Design review of an antibody Fv against KhpA

The target was the RNA-binding protein KhpA from an Armatimonadota bacterium: MGYGEFVEYCVKGLVANPEAVDIEVIEEGDAYVVRIKTDPEDVGKVIGKNGRLITAIRSIVSAAAEKKGEKAFVKVLTDSDE

The starting Fv had these heavy-chain and light-chain variable domains: VH: QVQLQESGPGLVKPSETLSLTCTVSGGSISDRNYMWGWIRQPPGKGLEWIGSIFYSGSTYYNPSLKSRVTISVDTSKNQFSLKMNSMTAADTAVYYCARESRTIKNGPGDKYGWYFAYWGQGTLVTVSS VL: QSALTQPPSVSGAPGQRVAISCTGSSANDLSGILVHWYQQLPRTAPKLLIYGDNKRPSGVPDRFSGSQSGTSASLVITGLQPEDEADYFCQSDDSDGKVLVFGTGTKVTVL

Backbone model:
Amino acid sequence: MGYGEFVEYCVKGLVANPEAVDIEVIEEGDAYVVRIKTDPEDVGKVIGKNGRLITAIRSIVSAAAEKKGEKAFVKVLTDSDE
Amino acid sequence: QVQLQESGPGLVKPSETLSLTCTVSGGSISDRNYMWGWIRQPPGKGLEWIGSIFYSGSTYYNPSLKSRVTISVDTSKNQFSLKMNSMTAADTAVYYCARESRTIKNGPGDKYGWYFAYWGQGTLVTVSS
Amino acid sequence: QSALTQPPSVSGAPGQRVAISCTGSSANDLSGILVHWYQQLPRTAPKLLIYGDNKRPSGVPDRFSGSQSGTSASLVITGLQPEDEADYFCQSDDSDGKVLVFGTGTKVTVL
């Protein structure tokens, strides 16, 4: 099971609109980056209270990466910024 | 760019329902990236958030007002509205509508929040006999 | 439910530095939440001044800055000017992002 498949499974379970979930895994330098895109209304549901949900996802991905001798990071994407 | 304009009665009798509308121009009420909010300010006092709505209809209300507040969207007119039942003199305030943006600060645990980037000019609502 | 606490007033002479604190209650820790700041000039709507703890929207002078540490946030005005005489509000959401909360407000007086 890859990082993208794991993160997608988790995120689809947290959001109101699972059909809008799009997970992309890219390589940056010597690491993988799992990029999470959701319905804009669901972003807070992935992050969770005090960031607890996204932190849990990152911890598992990081542990799985360490077991493989890899580096992996998780990023929640957003379209809006002031 | 985006502009918001409150409209509705300036005077409401005690026990009656306040009905206000916010007209959005220079942007679309249907943009799912934003929430649309109502805030009030009694004369000489601080700001109180009333509630916010996504285009989808998902709403969040100040718990202290929730029992008498309804916020809704009318996409055909590019508007959102506030209804507040059972008005009293304590509800006399300037009422503002606003567009809310979200921001994320990534880190070990992400920080996430909503803020009021664009405000209407406000409309005074007086509750009096 | 708890409001964010701010000092009721601060004052300073032109050119001086003033700071405004914004403190959560013991039940509402700010360490996981972003804080935003608004300026309200007399008889006007509030205007966004700082968002995301420390970001300035276009058009806001760099003499305004924000920071957050632990359970509190701070707005700093350096080089205080007469036009800075206004009310200032902090704002956050509860840790769930479902309830938005304003601070109690601070009047800045320029002496």
């Amino acid at each position: 099971m890859g990082y993208g498949e794991f993160v997608e499974y988790c995120v689809k379970g947290l959001v109101a609109n699972p059909e809008a979930v799009d997970i992309e895994v890219i390589e940056e330098g010597d690491a993988y980056v799992v990029r999470i895109k959701t319905d804009p209304e669901d972003v807070g549901k992935v992050i969770g209270k005090n960031g607890r949900l996204i932190t849990a996802i990152r911890s598992i991905v990081s542990a799985a990466a360490e077991k493989k001798g890899e580096k992996a990071f998780v990023k929640v994407l957003t379209d809006s910024d002031e | 760019q985006v502009q918001l304009q409150e409209s509705g009665p300036g005077l409401v009798k005690p026990s009656e329902t306040l009905s206000l509308t916010c007209t959005v121009s220079g942007g679309s009420i249907s943009d799912r990236n934003y929430m649309w909010g109502w805030i009030r300010q009694p004369p000489g006092k601080g700001l109180e958030w009333i509630g916010s709505i996504f285009y989808s209809g998902s709403t969040y209300y100040n718990p202290s007002l929730k029992s008498r507040v309804t916020i809704s969207v009318d996409t055909s007119k590019n508007q959102f509205s506030l209804k507040m039942n059972s008005m009293t003199a304590a509800d006399t305030a300037v009422y503002y509508c606003a567009r809310e943006s979200r921001t994320i600060k990534n880190g070990p645990g992400d920080k996430y929040g909503w803020y009021f980037a664009y405000w209407g000019q406000g409309t005074l609502v007086t509750v009096s006999s | 439910q708890s409001a964010l606490t701010q000092p009721p007033s601060v004052s300073g002479a032109p050119g001086q530095r003033v700071a405004i604190s914004c403190t959560g209650s013991s039940a509402n820790d700010l360490s996981g939440i972003l804080v935003h700041w608004y300026q309200q000039l007399p008889r006007t709507a509030p205007k966004l001044l700082i968002y995301g703890d420390n970001k300035r929207p276009s058009g806001v002078p760099d003499r305004f800055s924000g920071s957050q540490s632990g359970t509190s946030a701070s707005l700093v005005i350096t080089g205080l000017q007469p036009e800075d005489e206004a009310d200032y509000f902090c704002q956050s959401d509860d840790s769930d992002g479902k309830v938005l909360v304003f601070g109690t407000g601070t009047k800045v007086t320029v002496l």

The site spanned the target's helical residues from Pro40 to Arg58, the strand from Val74 to Val76, and neighbouring loops, including an acidic tail ending at Glu82. Heavy-chain CDR-H3 lay across target Val43, Ile47 and Ile54, while CDR-H1 and CDR-H2 met target Asp39 to Glu41. The light chain reached target Lys49 and the tail. Numbering is sequential along each chain. All structures and outcomes were computed rather than measured, so every effect on binding is a prediction.

Step 1 combined heavy-chain Asn106→Lys + Tyr115→Ile with light-chain Asp96→Asn. Asn106 had grazed target Arg58, Lys75 and Val76, Tyr115 had rested on target Glu82, and Asp96 on target Lys49. The variant scored level with the start, which remained the reference, the best design so far. Contacts thinned at all three positions, and hydrogen bonds to target Arg58 and Glu82 disappeared elsewhere, so the contacts do not explain the tie.

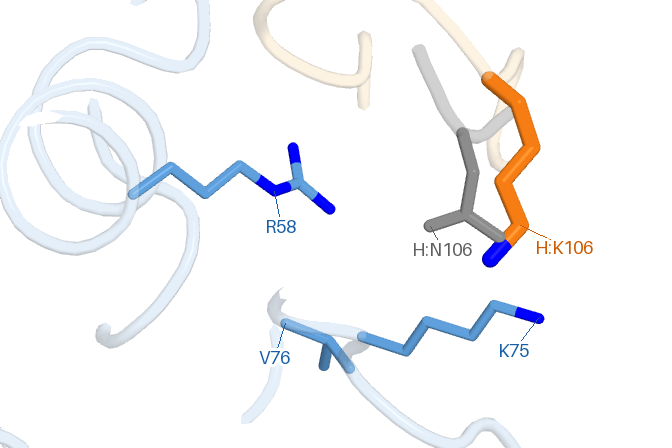
Heavy-chain Asn106→Lys near target Arg58, Lys75 and Val76, with the old side chain gray, the new one orange and target residues blue. Throughout, dashed lines are the polar contacts of just the one model drawn; the text follows the consensus of the predictions, so the two can differ.

Step 2 made heavy-chain Asp110→Tyr + Tyr112→Phe + Tyr115→Phe. Asp110 had formed a salt bridge with target Arg58 and touched target Ile47 and Ile54. Tyr112 had covered target Val43, Gly44 and Ile47, and Tyr115 had met target Glu82. The modelled interface improved, and this became the reference. Tyr110 lay against target Ile54, Thr55 and Arg58 and hydrogen-bonded to the backbone of target Val74, while heavy-chain Asn106 gained a bond to that of target Val76. Phe112 kept the old contacts and Phe115 had no steady partner. Anchoring to the strand probably outweighed the lost salt bridge, though no mutation was isolated.

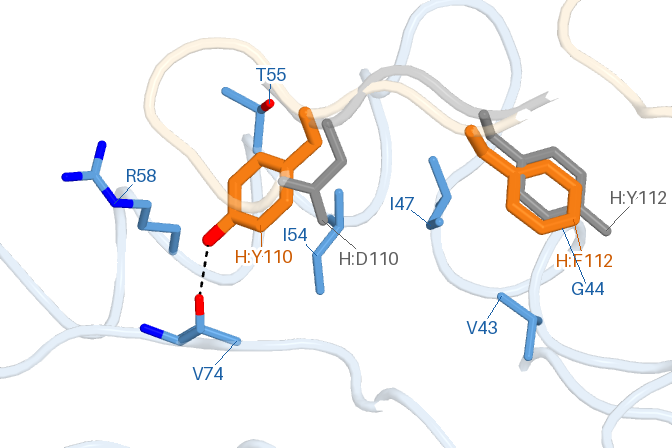
Heavy-chain Asp110→Tyr + Tyr112→Phe with target Val43, Ile47, Ile54, Arg58 and Val74.

Step 3 tried heavy-chain Arg32→Val + Asn106→Asp. Arg32 had paired with target Asp39 and touched target Pro40, while Asn106 had leaned on target Lys75 and bonded to the target Val76 backbone. The design scored far below the reference. It could not be placed reliably on the target, leaving the cause uncertain.

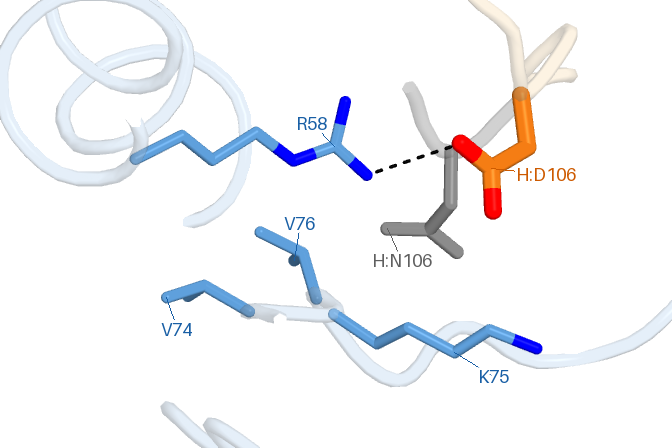
Heavy-chain Asn106→Asp with target Arg58 and Val74 to Val76.

In step 4, heavy-chain Arg32→Asn + Tyr110→Lys replaced the partner of target Asp39 and the ring lying on target Ile54, Thr55 and Arg58. The modelled interface deteriorated sharply, with no dependable binding arrangement. A flexible cation may be a poor substitute for a ring beside target Arg58, but either mutation could have been responsible.

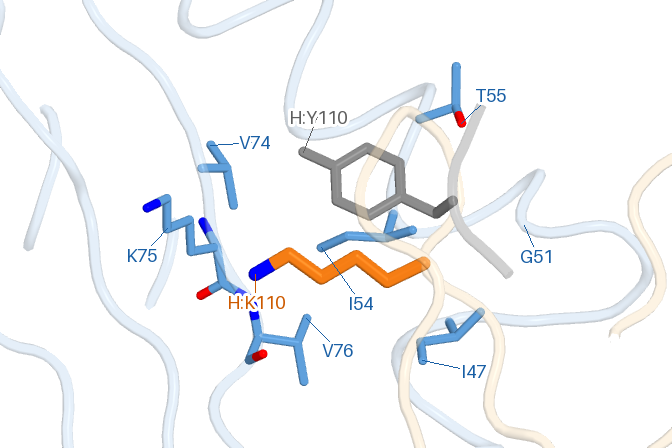
Heavy-chain Tyr110→Lys, laid onto the earlier design's pose, with target Ile47, Ile54, Thr55 and Val74.

Step 5 paired heavy-chain Asn106→Ile + light-chain Gly32→Leu. The asparagine had held the target strand at Lys75 and Val76, and the glycine had brushed target Asn50. This variant fell far below the reference, and its position on the target was uncertain. Isoleucine's side chain cannot hydrogen-bond, and leucine may have crowded the light-chain loop, but these explanations could not be separated.

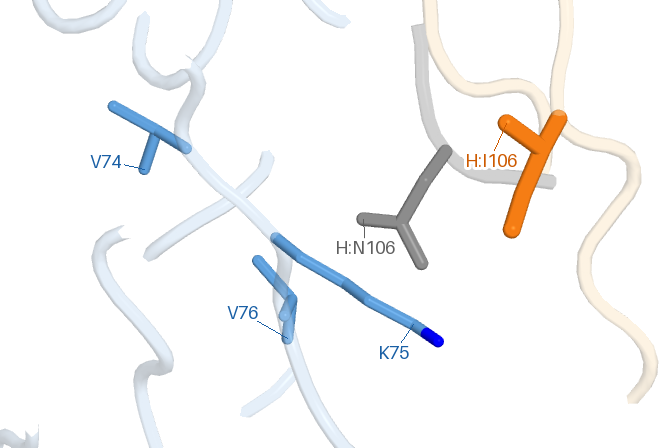
Heavy-chain Asn106→Ile beside target Val74, Lys75 and Val76.

Step 6 was heavy-chain Phe112→Leu alone, where the ring had covered target Val43, Gly44 and Ile47. It scored above the reference and was carried forward. Leucine kept only the contact with target Ile47, while heavy-chain Arg102 regained a hydrogen bond to the target Pro40 backbone that it had lost in step 2. A smaller hydrophobic side chain may have let the loop settle better against the helix.

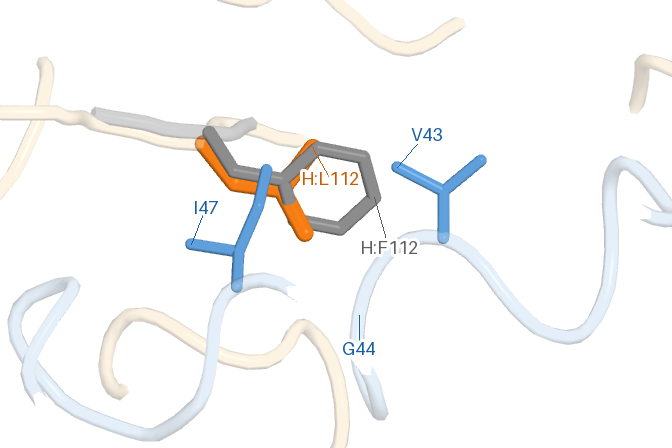
Heavy-chain Phe112→Leu with target Val43, Gly44 and Ile47.

Step 7 introduced heavy-chain Arg102→Tyr + Gly109→Ile. Arg102 had touched target Pro40 and Val43, bonding to the Pro40 backbone and to target Thr78. Gly109 had no stable contact. The modelled interface improved, giving a new reference. Tyr102 sat among target Pro40, Val43, Thr78 and Ser80 and bonded to the target Asp79 backbone. Ile109 only grazed target Asn50, but the adjacent heavy-chain Pro108 gained a backbone hydrogen bond to target Arg58. The ring plausibly filled the space between helix and tail, although replacing glycine may also have helped by stiffening the loop.

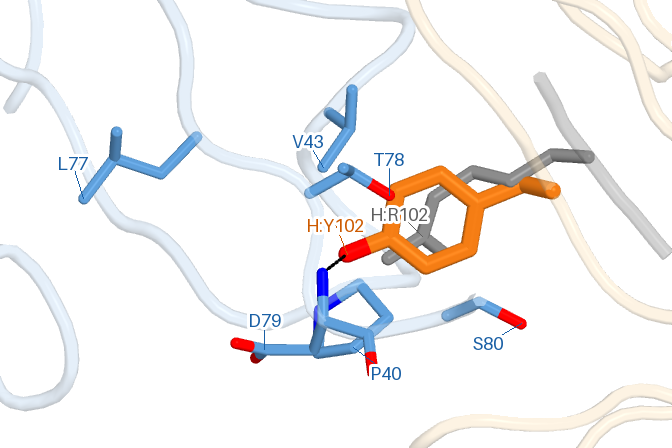
Heavy-chain Arg102→Tyr with target Pro40, Val43 and Leu77 to Ser80.

Step 8, light-chain Asp96→Glu, lengthened a side chain that by then only skimmed target Gly44. The result was about even, and the reference stayed. Glu96 reached target Lys49, but contact with a flexible loop lysine apparently added little.

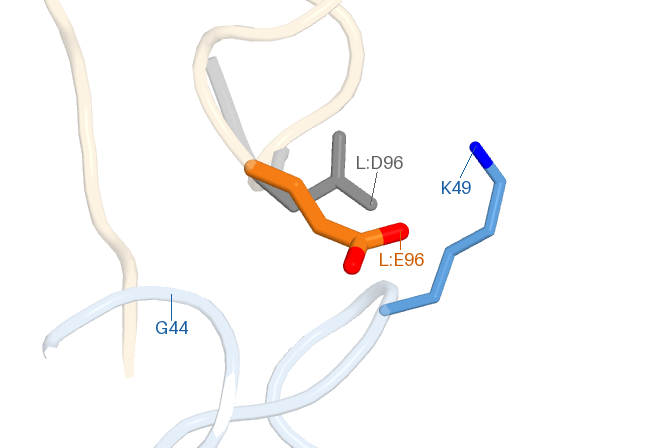
Light-chain Asp96→Glu with target Gly44 and Lys49.

Step 9 made heavy-chain Ser56→Arg + Ser58→Thr, at two serines hydrogen-bonded to target Glu41. The modelled interface held steady, and neither mutation was kept. Thr58 preserved its bond while Arg56 found no lasting partner, suggesting that one hydroxyl there was enough.

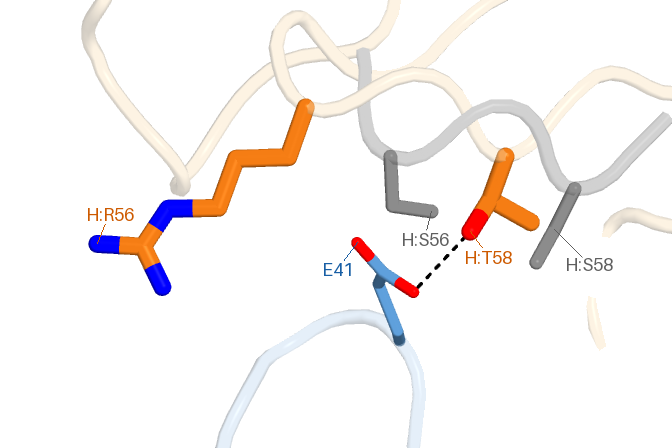
Heavy-chain Ser56→Arg + Ser58→Thr beside target Glu41.

Step 10 tested heavy-chain Arg32→Lys + Asn106→Asp. Arg32 now only brushed target Asp39 and Pro40, whereas Asn106 lay on target Lys75 and Val76 and bonded to the latter's backbone. The pair scored far below the reference. Lys32 rested on target Pro40, but Asp106 left the strand, and heavy-chain Tyr110 lost its hold on target Val74. Aspartate lacks asparagine's side-chain hydrogen-bond donor, a likely reason for the release.

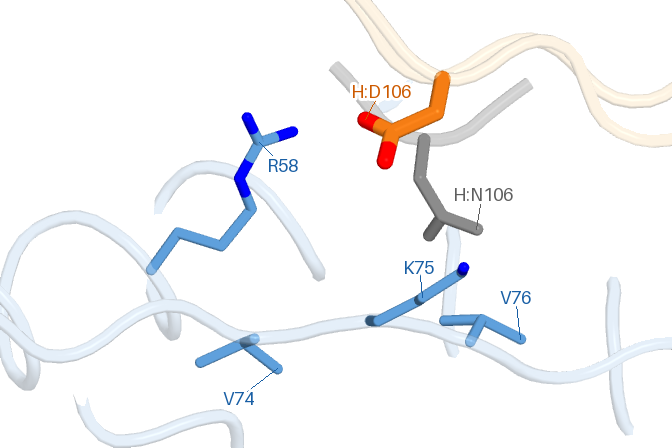
Heavy-chain Asn106→Asp near target Arg58, Val74, Lys75 and Val76.

Step 11 took heavy-chain Arg32→Lys by itself, at the fringe of target Asp39 and Pro40. It roughly matched the reference and was not adopted. Lysine made only glancing contact with target Pro40, and its neutrality pointed to Asn106→Asp as the source of the preceding drop.

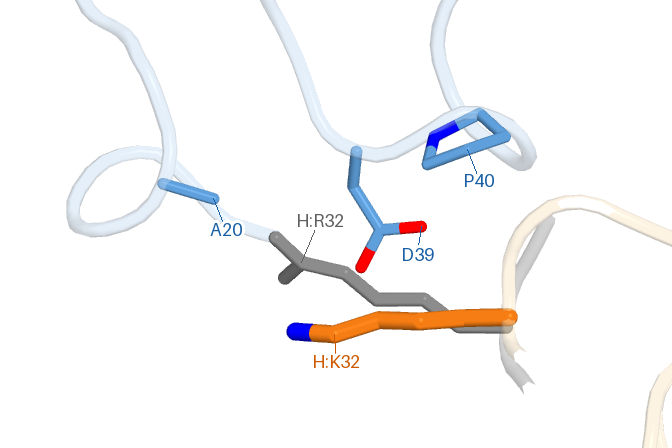
Heavy-chain Arg32→Lys with target Ala20, Asp39 and Pro40.

Step 12 isolated heavy-chain Ser58→Thr, at a hydrogen bond to target Glu41. The modelled interface was no better or worse, so serine stayed. Threonine kept the bond and added packing there, while light-chain Ser95 lost its bond to the target Asn50 backbone. Either small hydroxyl side chain seemed adequate.

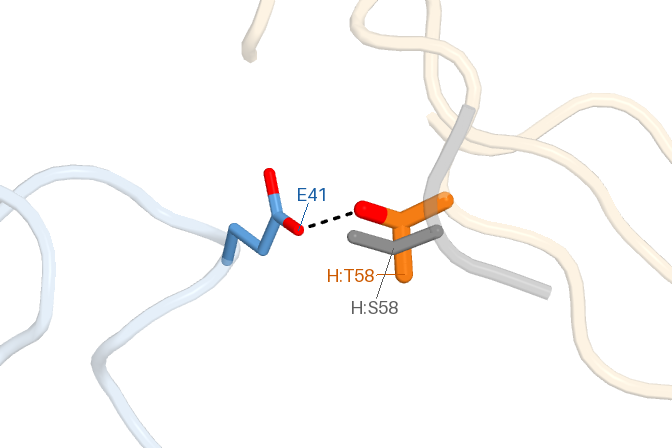
Heavy-chain Ser58→Thr beside target Glu41.

Step 13 joined heavy-chain Arg32→Lys + light-chain Asp96→Glu. The arginine had lightly touched target Asp39 and Pro40, and the aspartate target Gly44. Together they scored on a par with the reference, which stood. Lys32 met target Pro40 and Glu96 met target Lys49, but these contacts appeared too peripheral to matter even in combination.

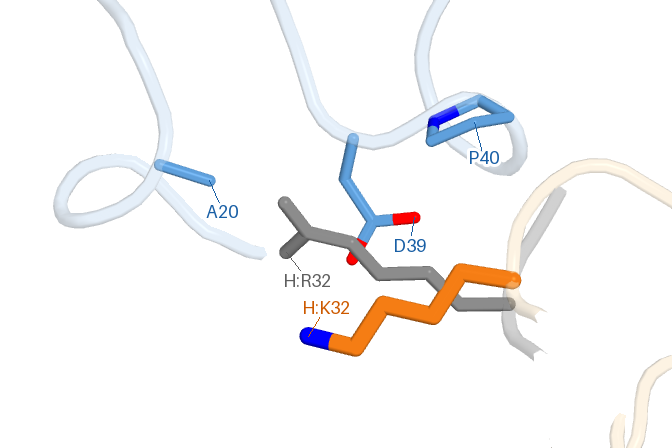
Heavy-chain Arg32→Lys near target Ala20, Asp39 and Pro40.

In step 14, heavy-chain Arg32→Lys + Ser56→Arg altered the same fringe position and a hydrogen-bond partner of target Glu41. The outcome was essentially unchanged, and the pair was set aside. Lys32 lay against target Pro40, and Arg56 formed a salt bridge with target Asp39, perhaps just trading one exposed polar contact for another.

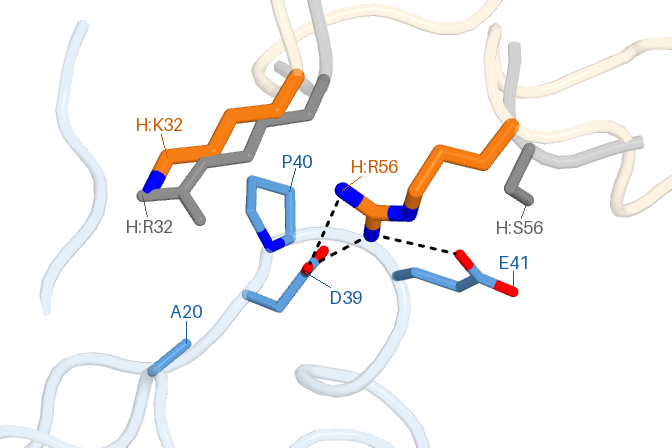
Heavy-chain Arg32→Lys + Ser56→Arg with target Ala20, Asp39, Pro40 and Glu41.

Step 15 made heavy-chain Glu100→Leu, at a residue with no consistent target contact. The variant tied with the reference and did not replace it. Leucine did not engage the target either, which probably explains why removing the charge mattered little.

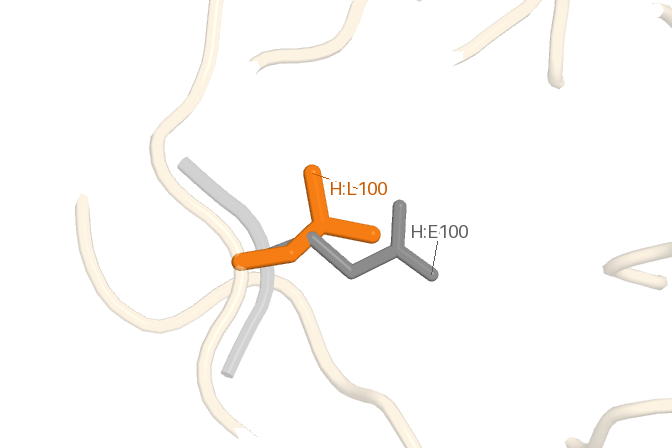
Heavy-chain Glu100→Leu, with no target residue close enough to be drawn.

Step 16 combined heavy-chain Tyr34→Pro + Phe54→Leu + Tyr118→Ser. Phe54 had covered target Pro40 and Glu41, while the tyrosines had grazed target Ser80 and Glu82, respectively. The modelled interface deteriorated. Leu54 no longer reached target Pro40, neither Pro34 nor Ser118 held a contact, and heavy-chain Ser56 lost its bond to target Glu41, although heavy-chain Tyr55 gained one to target Asp39. Reduced packing or a loop distorted by proline could account for the decline.

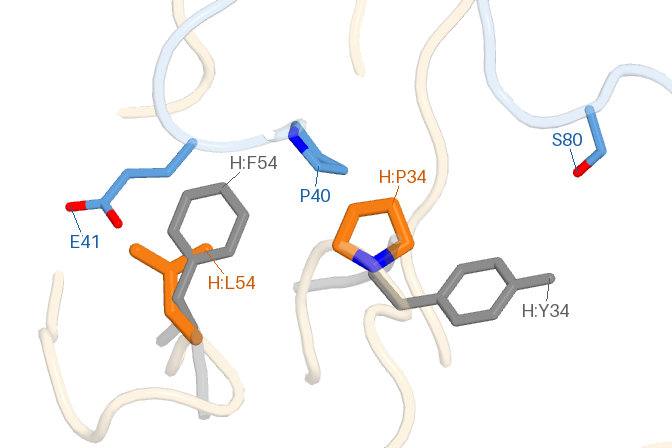
Heavy-chain Phe54→Leu + Tyr34→Pro with target Pro40, Glu41 and Ser80.

The best design overall came from step 7 and scored far above the start, with a confidently predicted interface. It carried heavy-chain Arg102→Tyr + Gly109→Ile + Asp110→Tyr + Tyr112→Leu + Tyr115→Phe and an unchanged light chain.

Its sequence was: VH: QVQLQESGPGLVKPSETLSLTCTVSGGSISDRNYMWGWIRQPPGKGLEWIGSIFYSGSTYYNPSLKSRVTISVDTSKNQFSLKMNSMTAADTAVYYCARESYTIKNGPIYKLGWFFAYWGQGTLVTVSS VL: QSALTQPPSVSGAPGQRVAISCTGSSANDLSGILVHWYQQLPRTAPKLLIYGDNKRPSGVPDRFSGSQSGTSASLVITGLQPEDEADYFCQSDDSDGKVLVFGTGTKVTVL

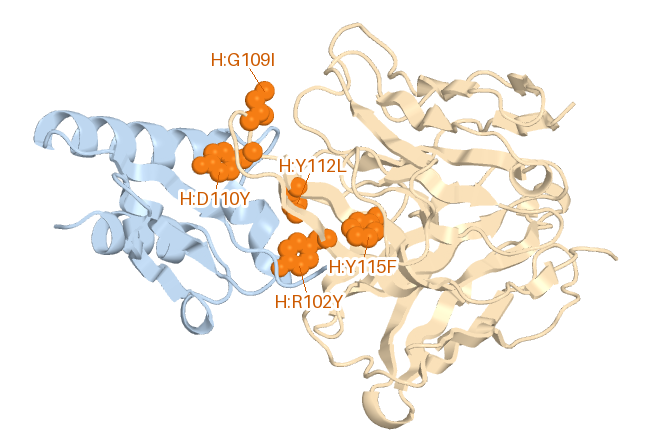
The whole final complex, with the target pale blue, the binder pale orange and side chains that differ from the start as orange spheres.

The predictions favored an interface carried by heavy-chain CDR-H3, combining hydrophobic packing with hydrogen bonds to the target's backbone. On the heavy chain, that meant tyrosine at 102 and 110 to reach target Asp79 and Val74, and a neutral amide at 106 for target Val76. It also meant aliphatic side chains facing the helix around target Val43 and Ile47, with leucine preferred to phenylalanine at heavy-chain 112 alongside the unvaried Ile104. Heavy-chain Phe54 and a small hydroxyl at 58 supported the contact at target Pro40 and Glu41, whereas adjusting charged residues at the rim brought no predicted gain. Above all, the predictions argued against aspartate at heavy-chain 106. Less certainly, since these came only in combinations, they disfavored heavy-chain Ile106, Lys110, Val32 or Asn32, light-chain Leu32, and the joint removal of the heavy-chain rings at 34, 54 and 118.